The target is an Hpt domain-containing protein from Zooshikella.

Target sequence: MEHIDLAALQELQEVMEDEYNQLVETFIRDSEQRIAAMDEALAEHDAEQMRELAHSLKGSCLNMFITPLAHLAREIENLARERQLEPISPLILGLQQEFKTVSRLLKETLTD

Starting antibody Fv, with its heavy (H:) and light (L:) chains each numbered sequentially: VH: QVQLQHSGGGLEQPGGSLRISCAASGFTLRKSDMSWVRQAPGKGLQWVSTILSITGSTHYADSVRGRFTVSRDTSKNMVYLQMNSLRVEDTALYYCVKEGSDSDFWGQGTLVTVSS VL: DIQMTQSPATLSVSPGETVTLSCRASQSTLGDVAWYRHKAGQAPMILVSGVSYRASGAPARFSGSGYGTEFTLTITSLQSEDFAVYYCLQDFTPSYTFGQGTKVEVK

Predicted complex (target, then binder):
């Protein structure tokens, strides 16, 4: 599976019509904020907040057919649910790198 | 402890408007996504809308998009659902839901009836 | 849109039995699936989230599993409060899709 299932996303684009660009821009903005908040939650040892941030990011990614990023978020969510915060730090680095790629690809799908 | 107190339900005519509310306590709206879920008589559960905790961005089911608006007042810890252009099929028990990955919490619901 | 199809529509069983409820998603996803019990006159209660993680406060007799598009909820040693309607949910925060429900009723 690639970074984004672009065929599925194209079908979503056709259904959403005029709303597609806003959907993508909202996803990017919200995801940037969640990922930044994960760094904060990790520094504060806030496992509950980490779990909720990862859960929301995972759901947003699945909605946009962004499966590899969703998998990283699910791993973080599960570790946070078990209050195992130490292994999350390297996963956040991988998450940030994958999101950078995803954000670039999504921007290339924008119209007008 | 988490509590979600509903208000604002009632009877309305088709084409009318109604605002329902949910007062949250035991947590801050800045930290939890909030959803509205409804159940029409004799029917299953149907998601209606969500407002995201961090950005406040709003999301809607197709059946209500353009007619319903979810909003919040984080200083009062209140979530609102403004329902415009009401239809008979909007008749339902409306639940306010605190989202979470470990568990969620549902209010008791408020009844909205749309009939002529 | 993802659709969630539950089976069976109605299940007639005796207390103490073990039952398995099924839910099928219309397309293959990571399957962030939740299960709810809804007794008449009460708010729905979450039992399972993340396909297989029992929710805080849910009784140990509930377990979830699944892969691809196929998901199940297993209830061991069915109790009187378990005669209710059960919903599966595809959790794509910020949007959600419920299945149509399975009614579990006393035989």
């Amino acid at each position: 599976m690639e970074h984004i299932d672009l065929a599925a996303l194209q079908e979503l684009q056709e259904v959403m019509e005029d709303e597609y660009n806003q959907l993508v821009e909202t996803f990017i903005r919200d995801s940037e904020q969640r990922i930044a908040a994960m760094d904060e939650a990790l520094a504060e040892h806030d496992a509950e907040q980490m779990r909720e941030l990862a859960h929301s990011l995972k759901g947003s990614c699945l909605n946009m057919f962004i499966t590899p990023l969703a998998h990283l978020a699910r791993e973080i969510e599960n570790l946070a649910r078990e209050r195992q915060l130490e292994p999350i730090s390297p996963l956040i680095l991988g998450l940030q790198q994958e999101f950078k790629t995803v954000s670039r690809l999504l921007k290339e799908t924008l119209t007008d | 402890q988490v509590q979600l107190q509903h208000s604002g339900g009632g009877l309305e005519q088709p084409g009318g408007s109604l605002r329902i509310s949910c007062a949250a306590s035991g947590f801050t709206l800045r930290k939890s996504d909030m959803s509205w879920v409804r159940q029409a008589p004799g029917k299953g559960l149907q998601w209606v809308s969500t407002i995201l905790s961090i950005t406040g961005s709003t999301h809607y089911a197709d059946s209500v998009r353009g007619r319903f608006t979810v909003s919040r007042d984080t200083s009062k810890n209140m979530v609102y659902l403004q329902m415009n252009s009401l239809r008979v099929e909007d008749t339902a028990l409306y639940y306010c839901v605190k989202e979470g990955s470990d568990s969620d919490f549902w209010g008791q619901g408020t009844l909205v009836t749309v009939s002529s | 849109d993802i659709q969630m199809t539950q089976s069976p529509a109605t299940l007639s069983v005796s207390p103490g039995e073990t039952v398995t409820l099924s839910c099928r998603a219309s397309q293959s996803t990571l399957g962030d699936v939740a299960w709810y019990r809804h007794k008449a006159g009460q708010a729905p209660m979450i039992l399972v989230s993340g396909v297989s993680y029992r929710a805080s406060g849910a009784p140990a007799r509930f377990s979830g599993s699944g892969y691809g598009t196929e998901f199940t909820l297993t209830i061991t040693s069915l109790q009187s409060e378990d005669f209710a309607v059960y919903y599966c949910l595809q959790d794509f925060t910020p949007s959600y899709t419920f299945g149509q429900g399975t009614k579990v009723e006393v035989k």

Every structure and outcome here comes from computational prediction, not from measurement.

The first variant makes the replacement H:D33R in CDR-H1, where the aspartate hydrogen-bonds to target S56. The change is expected to enhance affinity and becomes part of the parent sequence, the best design so far, on which each new variant is built. Arginine keeps the bond to S56 and also lies against target E52, forming a salt bridge. A long, positive side chain probably suits this acidic neighbour better, although contacts shift elsewhere too.

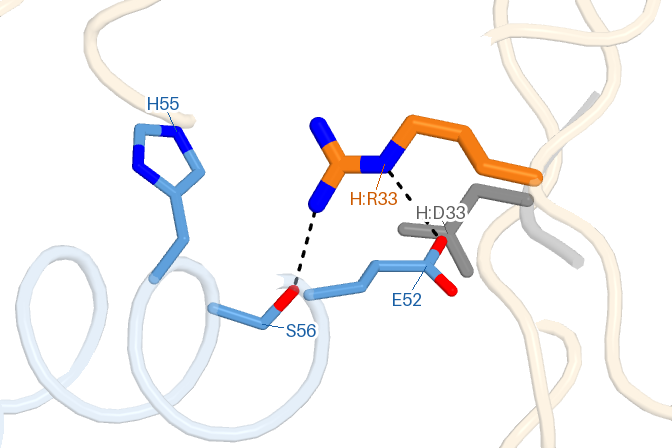
H:D33R, with the old side chain in gray, the new one in orange, and target E52, H55 and S56 in blue. These views use one predicted model apiece and draw its polar contacts as dashes; the text follows the consensus of the predictions, so the two can differ.

In CDR-H3, H:S101R replaces a serine whose backbone hydrogen-bonds to target E48. Predicted affinity is about the same, so the serine stays. Arginine retains that bond, rests against target R51 and R81 and bonds to the R81 backbone, but repulsion from nearby target R83 may cancel the benefit.

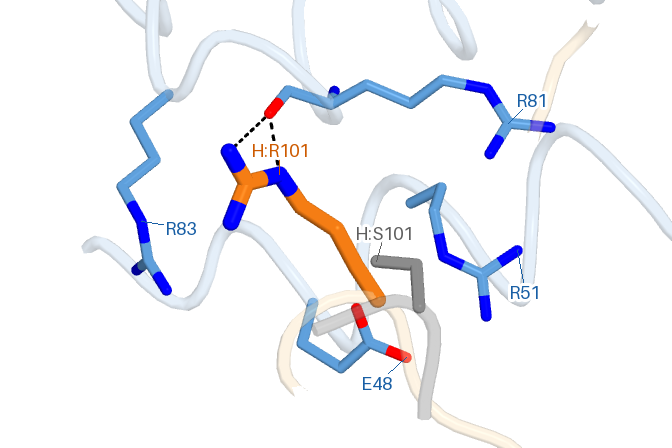
H:S101R beside target E48, R51, R81 and R83.

The next variant pairs H:S53L in CDR-H2 with L:L30D in CDR-L1. The serine hydrogen-bonds to target E52, and the leucine touches target L62. The result is a large predicted loss, and neither replacement is kept. With no reliable model of the complex, the new contacts are unknown. Crowding at H:53 or a charge beside the hydrophobic L62 could be responsible.

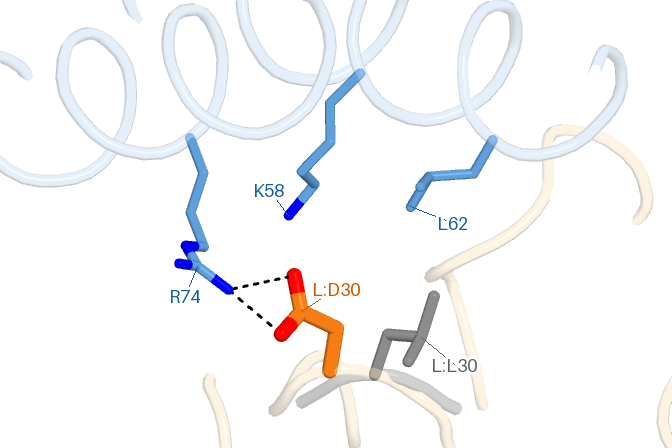
L:L30D with target K58, L62 and R74.

L:Y53L removes a CDR-L2 tyrosine that lies against target R81 and E82. This variant is predicted to bind far more weakly and is set aside. It cannot be placed on the target with confidence, but a plausible explanation is that a flat ring supports these long side chains better than a branched leucine does.

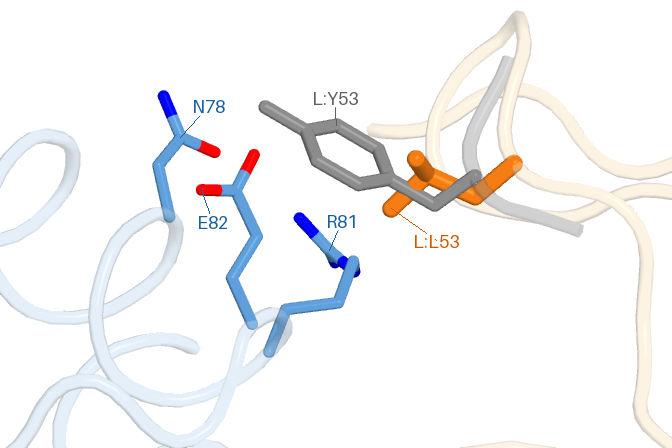
L:Y53L near target N78, R81 and E82.

L:D32N in CDR-L1 comes together with L:F92L in CDR-L3. The aspartate touches target H55 and forms a salt bridge with K58, close to the acidic E77, while the phenylalanine contacts target L62. The pair is expected to reduce affinity sharply and is dropped. The bound arrangement is again uncertain, and the cost may lie in the missing charge, the missing ring or both.

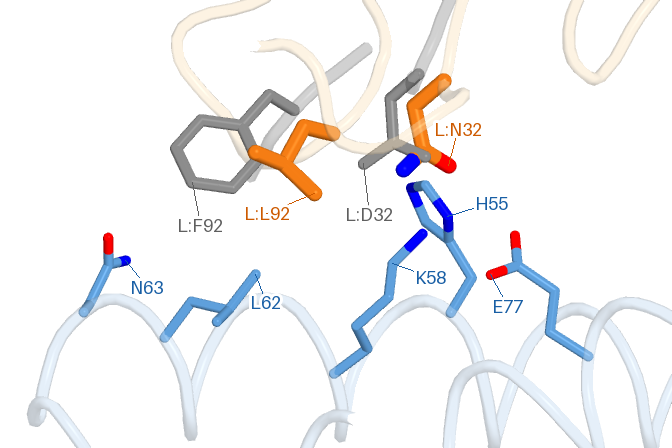
L:D32N and L:F92L laid onto the parent's pose, with target H55, K58, L62, N63 and E77.

Within CDR-L3, L:T93Y is combined with L:Y96D. The threonine only grazes target H55, G59 and N63, and the tyrosine at L:96 has no lasting target contact. This is a predicted gain, and both replacements enter the parent sequence. L:Y93 settles against target G59 and S60 and makes a backbone hydrogen bond to N63. L:D96 finds no steady partner, and H:R33 loses its salt bridge. A large ring covering small helix residues may explain the gain, but the two replacements have not been separated.

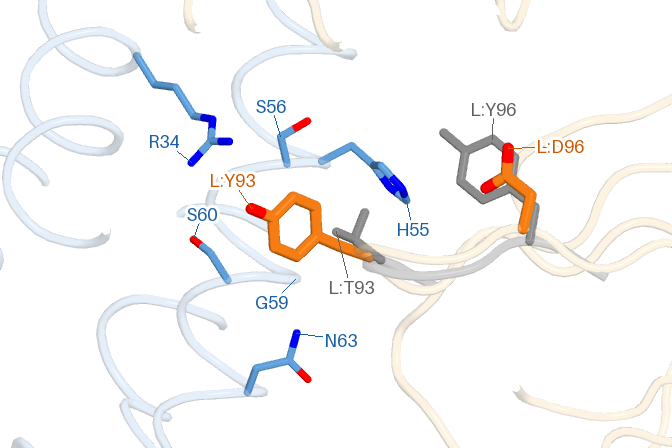
L:T93Y and L:Y96D with target R34, H55, S56, G59, S60 and N63.

H:S53G strips away the side chain of the serine that hydrogen-bonds to target E52. It is predicted to be harmless but brings no advantage, and is not adopted. Glycine makes no steady contact, yet H:R33 recovers its salt bridge to target E52 and L:Y93 bonds to target R34, which may compensate.

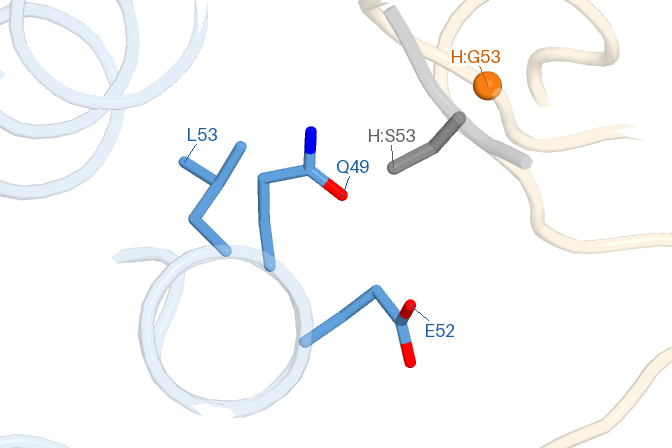
H:S53G facing target Q49, E52 and L53.

L:Y93L exchanges the tyrosine lying over target G59 and S60 for an aliphatic residue. Expected affinity hardly moves, and tyrosine remains. Leucine covers target S56 and G59 and preserves the backbone bond to N63, suggesting that this position can use bulk without needing an aromatic ring.

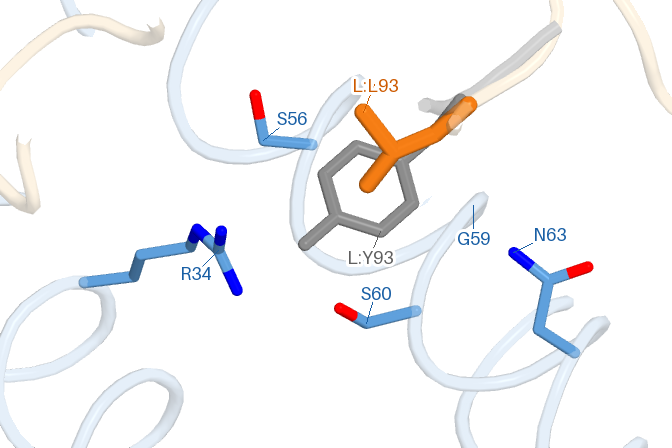
L:Y93L among target R34, S56, G59, S60 and N63.

H:S53G returns, now alongside L:D32E. In the current parent sequence, the serine bonds to target E52, while the aspartate touches target H55 and forms salt bridges with R51 and R81. The combination is expected to hurt and is not kept. Glycine again loses contact, and glutamate trades those arginines for target K58 and a hydrogen bond to H55, still close to E77. Since H:S53G alone is neutral, the longer acid is the likelier cause, perhaps because it fits this charged cluster less well.

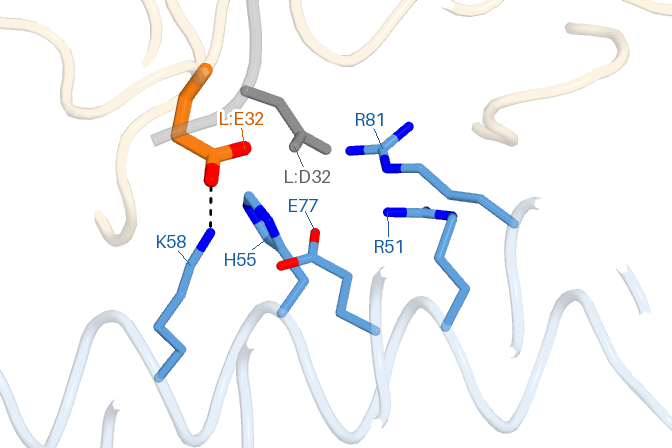
L:D32E with target R51, H55, K58, E77 and R81.

H:S101E alters a serine that now hydrogen-bonds to target E48 and R51 and rests against the latter. The replacement is predicted to be harmful, so serine is retained. Glutamate gains salt bridges to target R51 and R81 but keeps only the backbone bond to E48. The new pairings may not repay the loss of serine's hydrogen bonds and the cost of bringing an acid near E48.

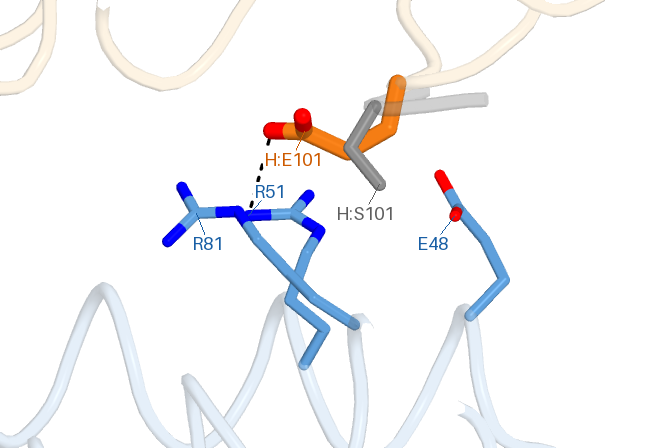
H:S101E beside target E48, R51 and R81.

In CDR-H2, H:I54F is paired with H:S57A. The isoleucine nestles against target Q33, A37 and L53, and the serine hydrogen-bonds to target D30. This variant is predicted to bind more weakly and is discarded. Phenylalanine keeps A37 and L53 but touches target Q49 in place of Q33, alanine loses the D30 bond, and neighbouring H:T55 comes away from target Q33 and R34. Either replacement could be unsettling the loop.

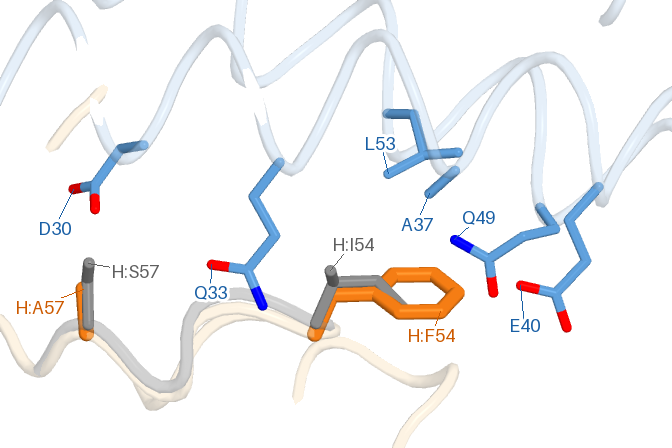
H:I54F and H:S57A with target D30, Q33, A37, Q49 and L53.

H:I54Y changes only the isoleucine that contacts target Q33, A37 and L53. The outcome is a predicted loss, and the parent sequence stands. Tyrosine touches A37 and L53 and hydrogen-bonds to target Q49, but H:S53, H:T55 and H:S57 each give up an interaction. The ring probably displaces the surrounding loop.

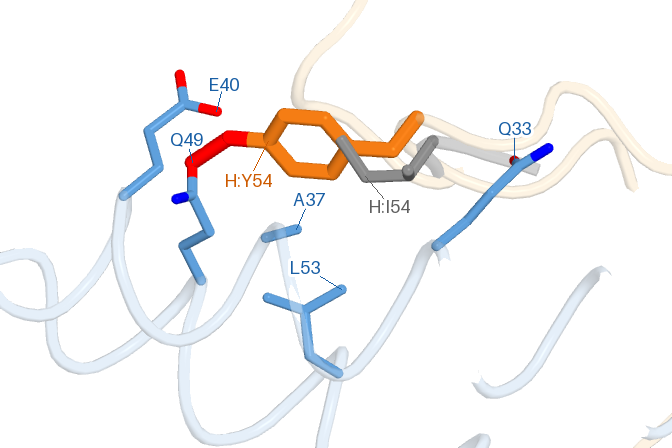
H:I54Y near target Q33, A37, Q49 and L53.

H:I54L swaps the same isoleucine, with the same partners, for its isomer. This is expected to reduce affinity, and isoleucine stays. Leucine holds only target Q33, and H:T55 loses its packing against target Q33 and R34. Because size is unchanged, shape seems to matter here, with isoleucine's branch close to the backbone seating the loop better than leucine or a ring.

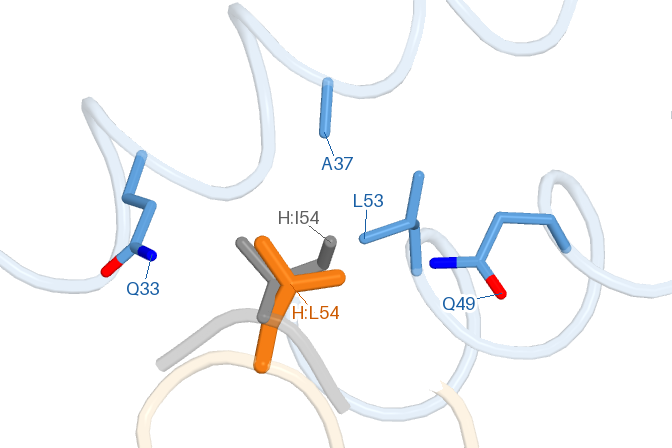
H:I54L alongside target Q33, A37, Q49 and L53.

The framework replacement L:S49D puts an acid where serine hydrogen-bonds to target R81. It is predicted to be neutral and is not carried forward. Aspartate forms a salt bridge with R81, but CDR-H2 loses contacts as others appear elsewhere, so the effects may balance.

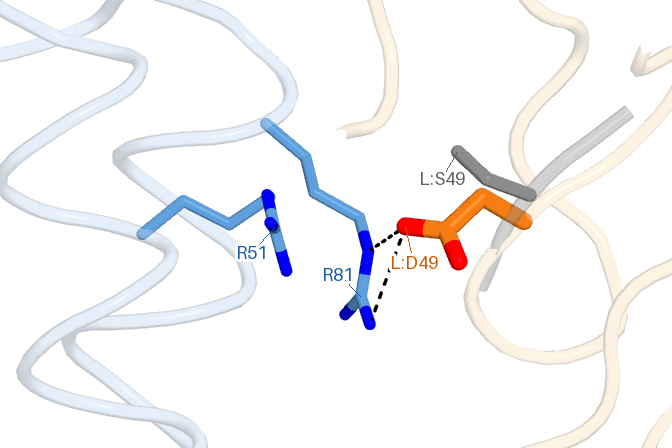
L:S49D with target R51 and R81.

H:D102E lengthens the CDR-H3 aspartate that forms a salt bridge with target R83. Predicted binding is essentially unchanged, and the parent sequence keeps aspartate. Glutamate merely brushes target R81 and R83, which suggests that the original bridge contributes little.

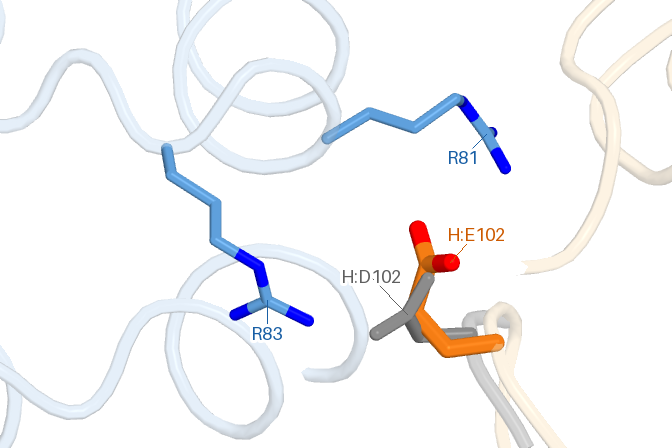
H:D102E near target R81 and R83.

H:L52E places an acid in CDR-H2, where leucine makes only glancing contact with target R34, E52 and S56. It is expected to enhance affinity greatly and is adopted. The glutamate forms a salt bridge with target R34, and L:Y93 hydrogen-bonds to the same arginine. H:S53 also gains a hydrogen bond to target Q49 and a backbone bond to target E52. Turning an underused hydrophobic residue into a charge partner probably anchors this whole polar network.

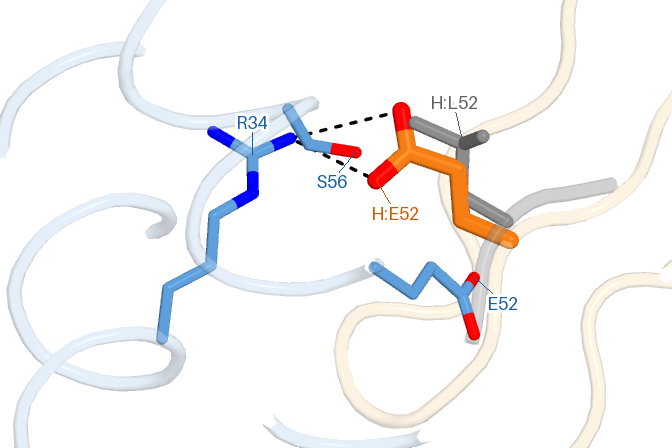
H:L52E with target R34, E52 and S56.

The best design overall carries H:D33R, H:L52E, L:T93Y and L:Y96D. Its interface is modelled with confidence, and it is predicted to bind far more tightly than the starting antibody.

Final sequence: VH: QVQLQHSGGGLEQPGGSLRISCAASGFTLRKSRMSWVRQAPGKGLQWVSTIESITGSTHYADSVRGRFTVSRDTSKNMVYLQMNSLRVEDTALYYCVKEGSDSDFWGQGTLVTVSS VL: DIQMTQSPATLSVSPGETVTLSCRASQSTLGDVAWYRHKAGQAPMILVSGVSYRASGAPARFSGSGYGTEFTLTITSLQSEDFAVYYCLQDFYPSDTFGQGTKVEVK

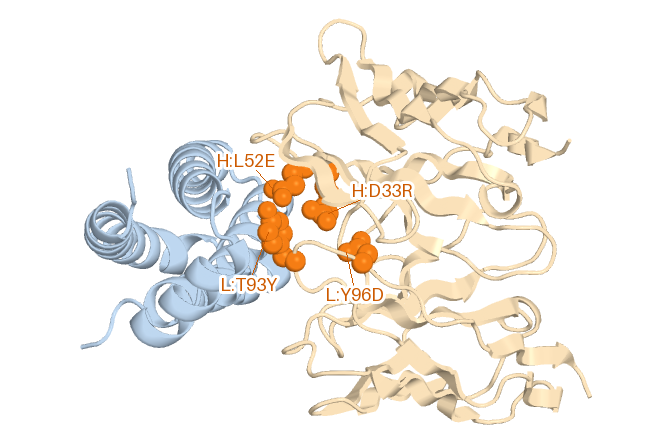
The whole final complex, with the target in pale blue, the binder in pale orange and the side chains that differ from the start as orange spheres.

Against this largely helical, highly charged surface, the predictions favor glutamate at H:52 to pair with target R34, arginine at H:33 to reach target E52, and isoleucine at H:54 to fit against target A37 and L53. They also favor a bulky residue at L:93 over target G59, with tyrosine and leucine about equal, although both appear only alongside L:D96.

Positions worth preserving are the aromatic L:Y53 against target R81 and E82, the small polar H:S101 by target E48 and R51, and probably the short acid L:D32 near target H55 and K58. The hydrophobic L:L30 and L:F92 on target L62 are also best left alone, though that evidence comes from paired replacements.

The predictions discourage rings or leucine at H:54, leucine at L:53 and glutamate at H:101. An added salt bridge is not enough in itself, and appears most useful where it displaces little and supports the neighbouring contacts.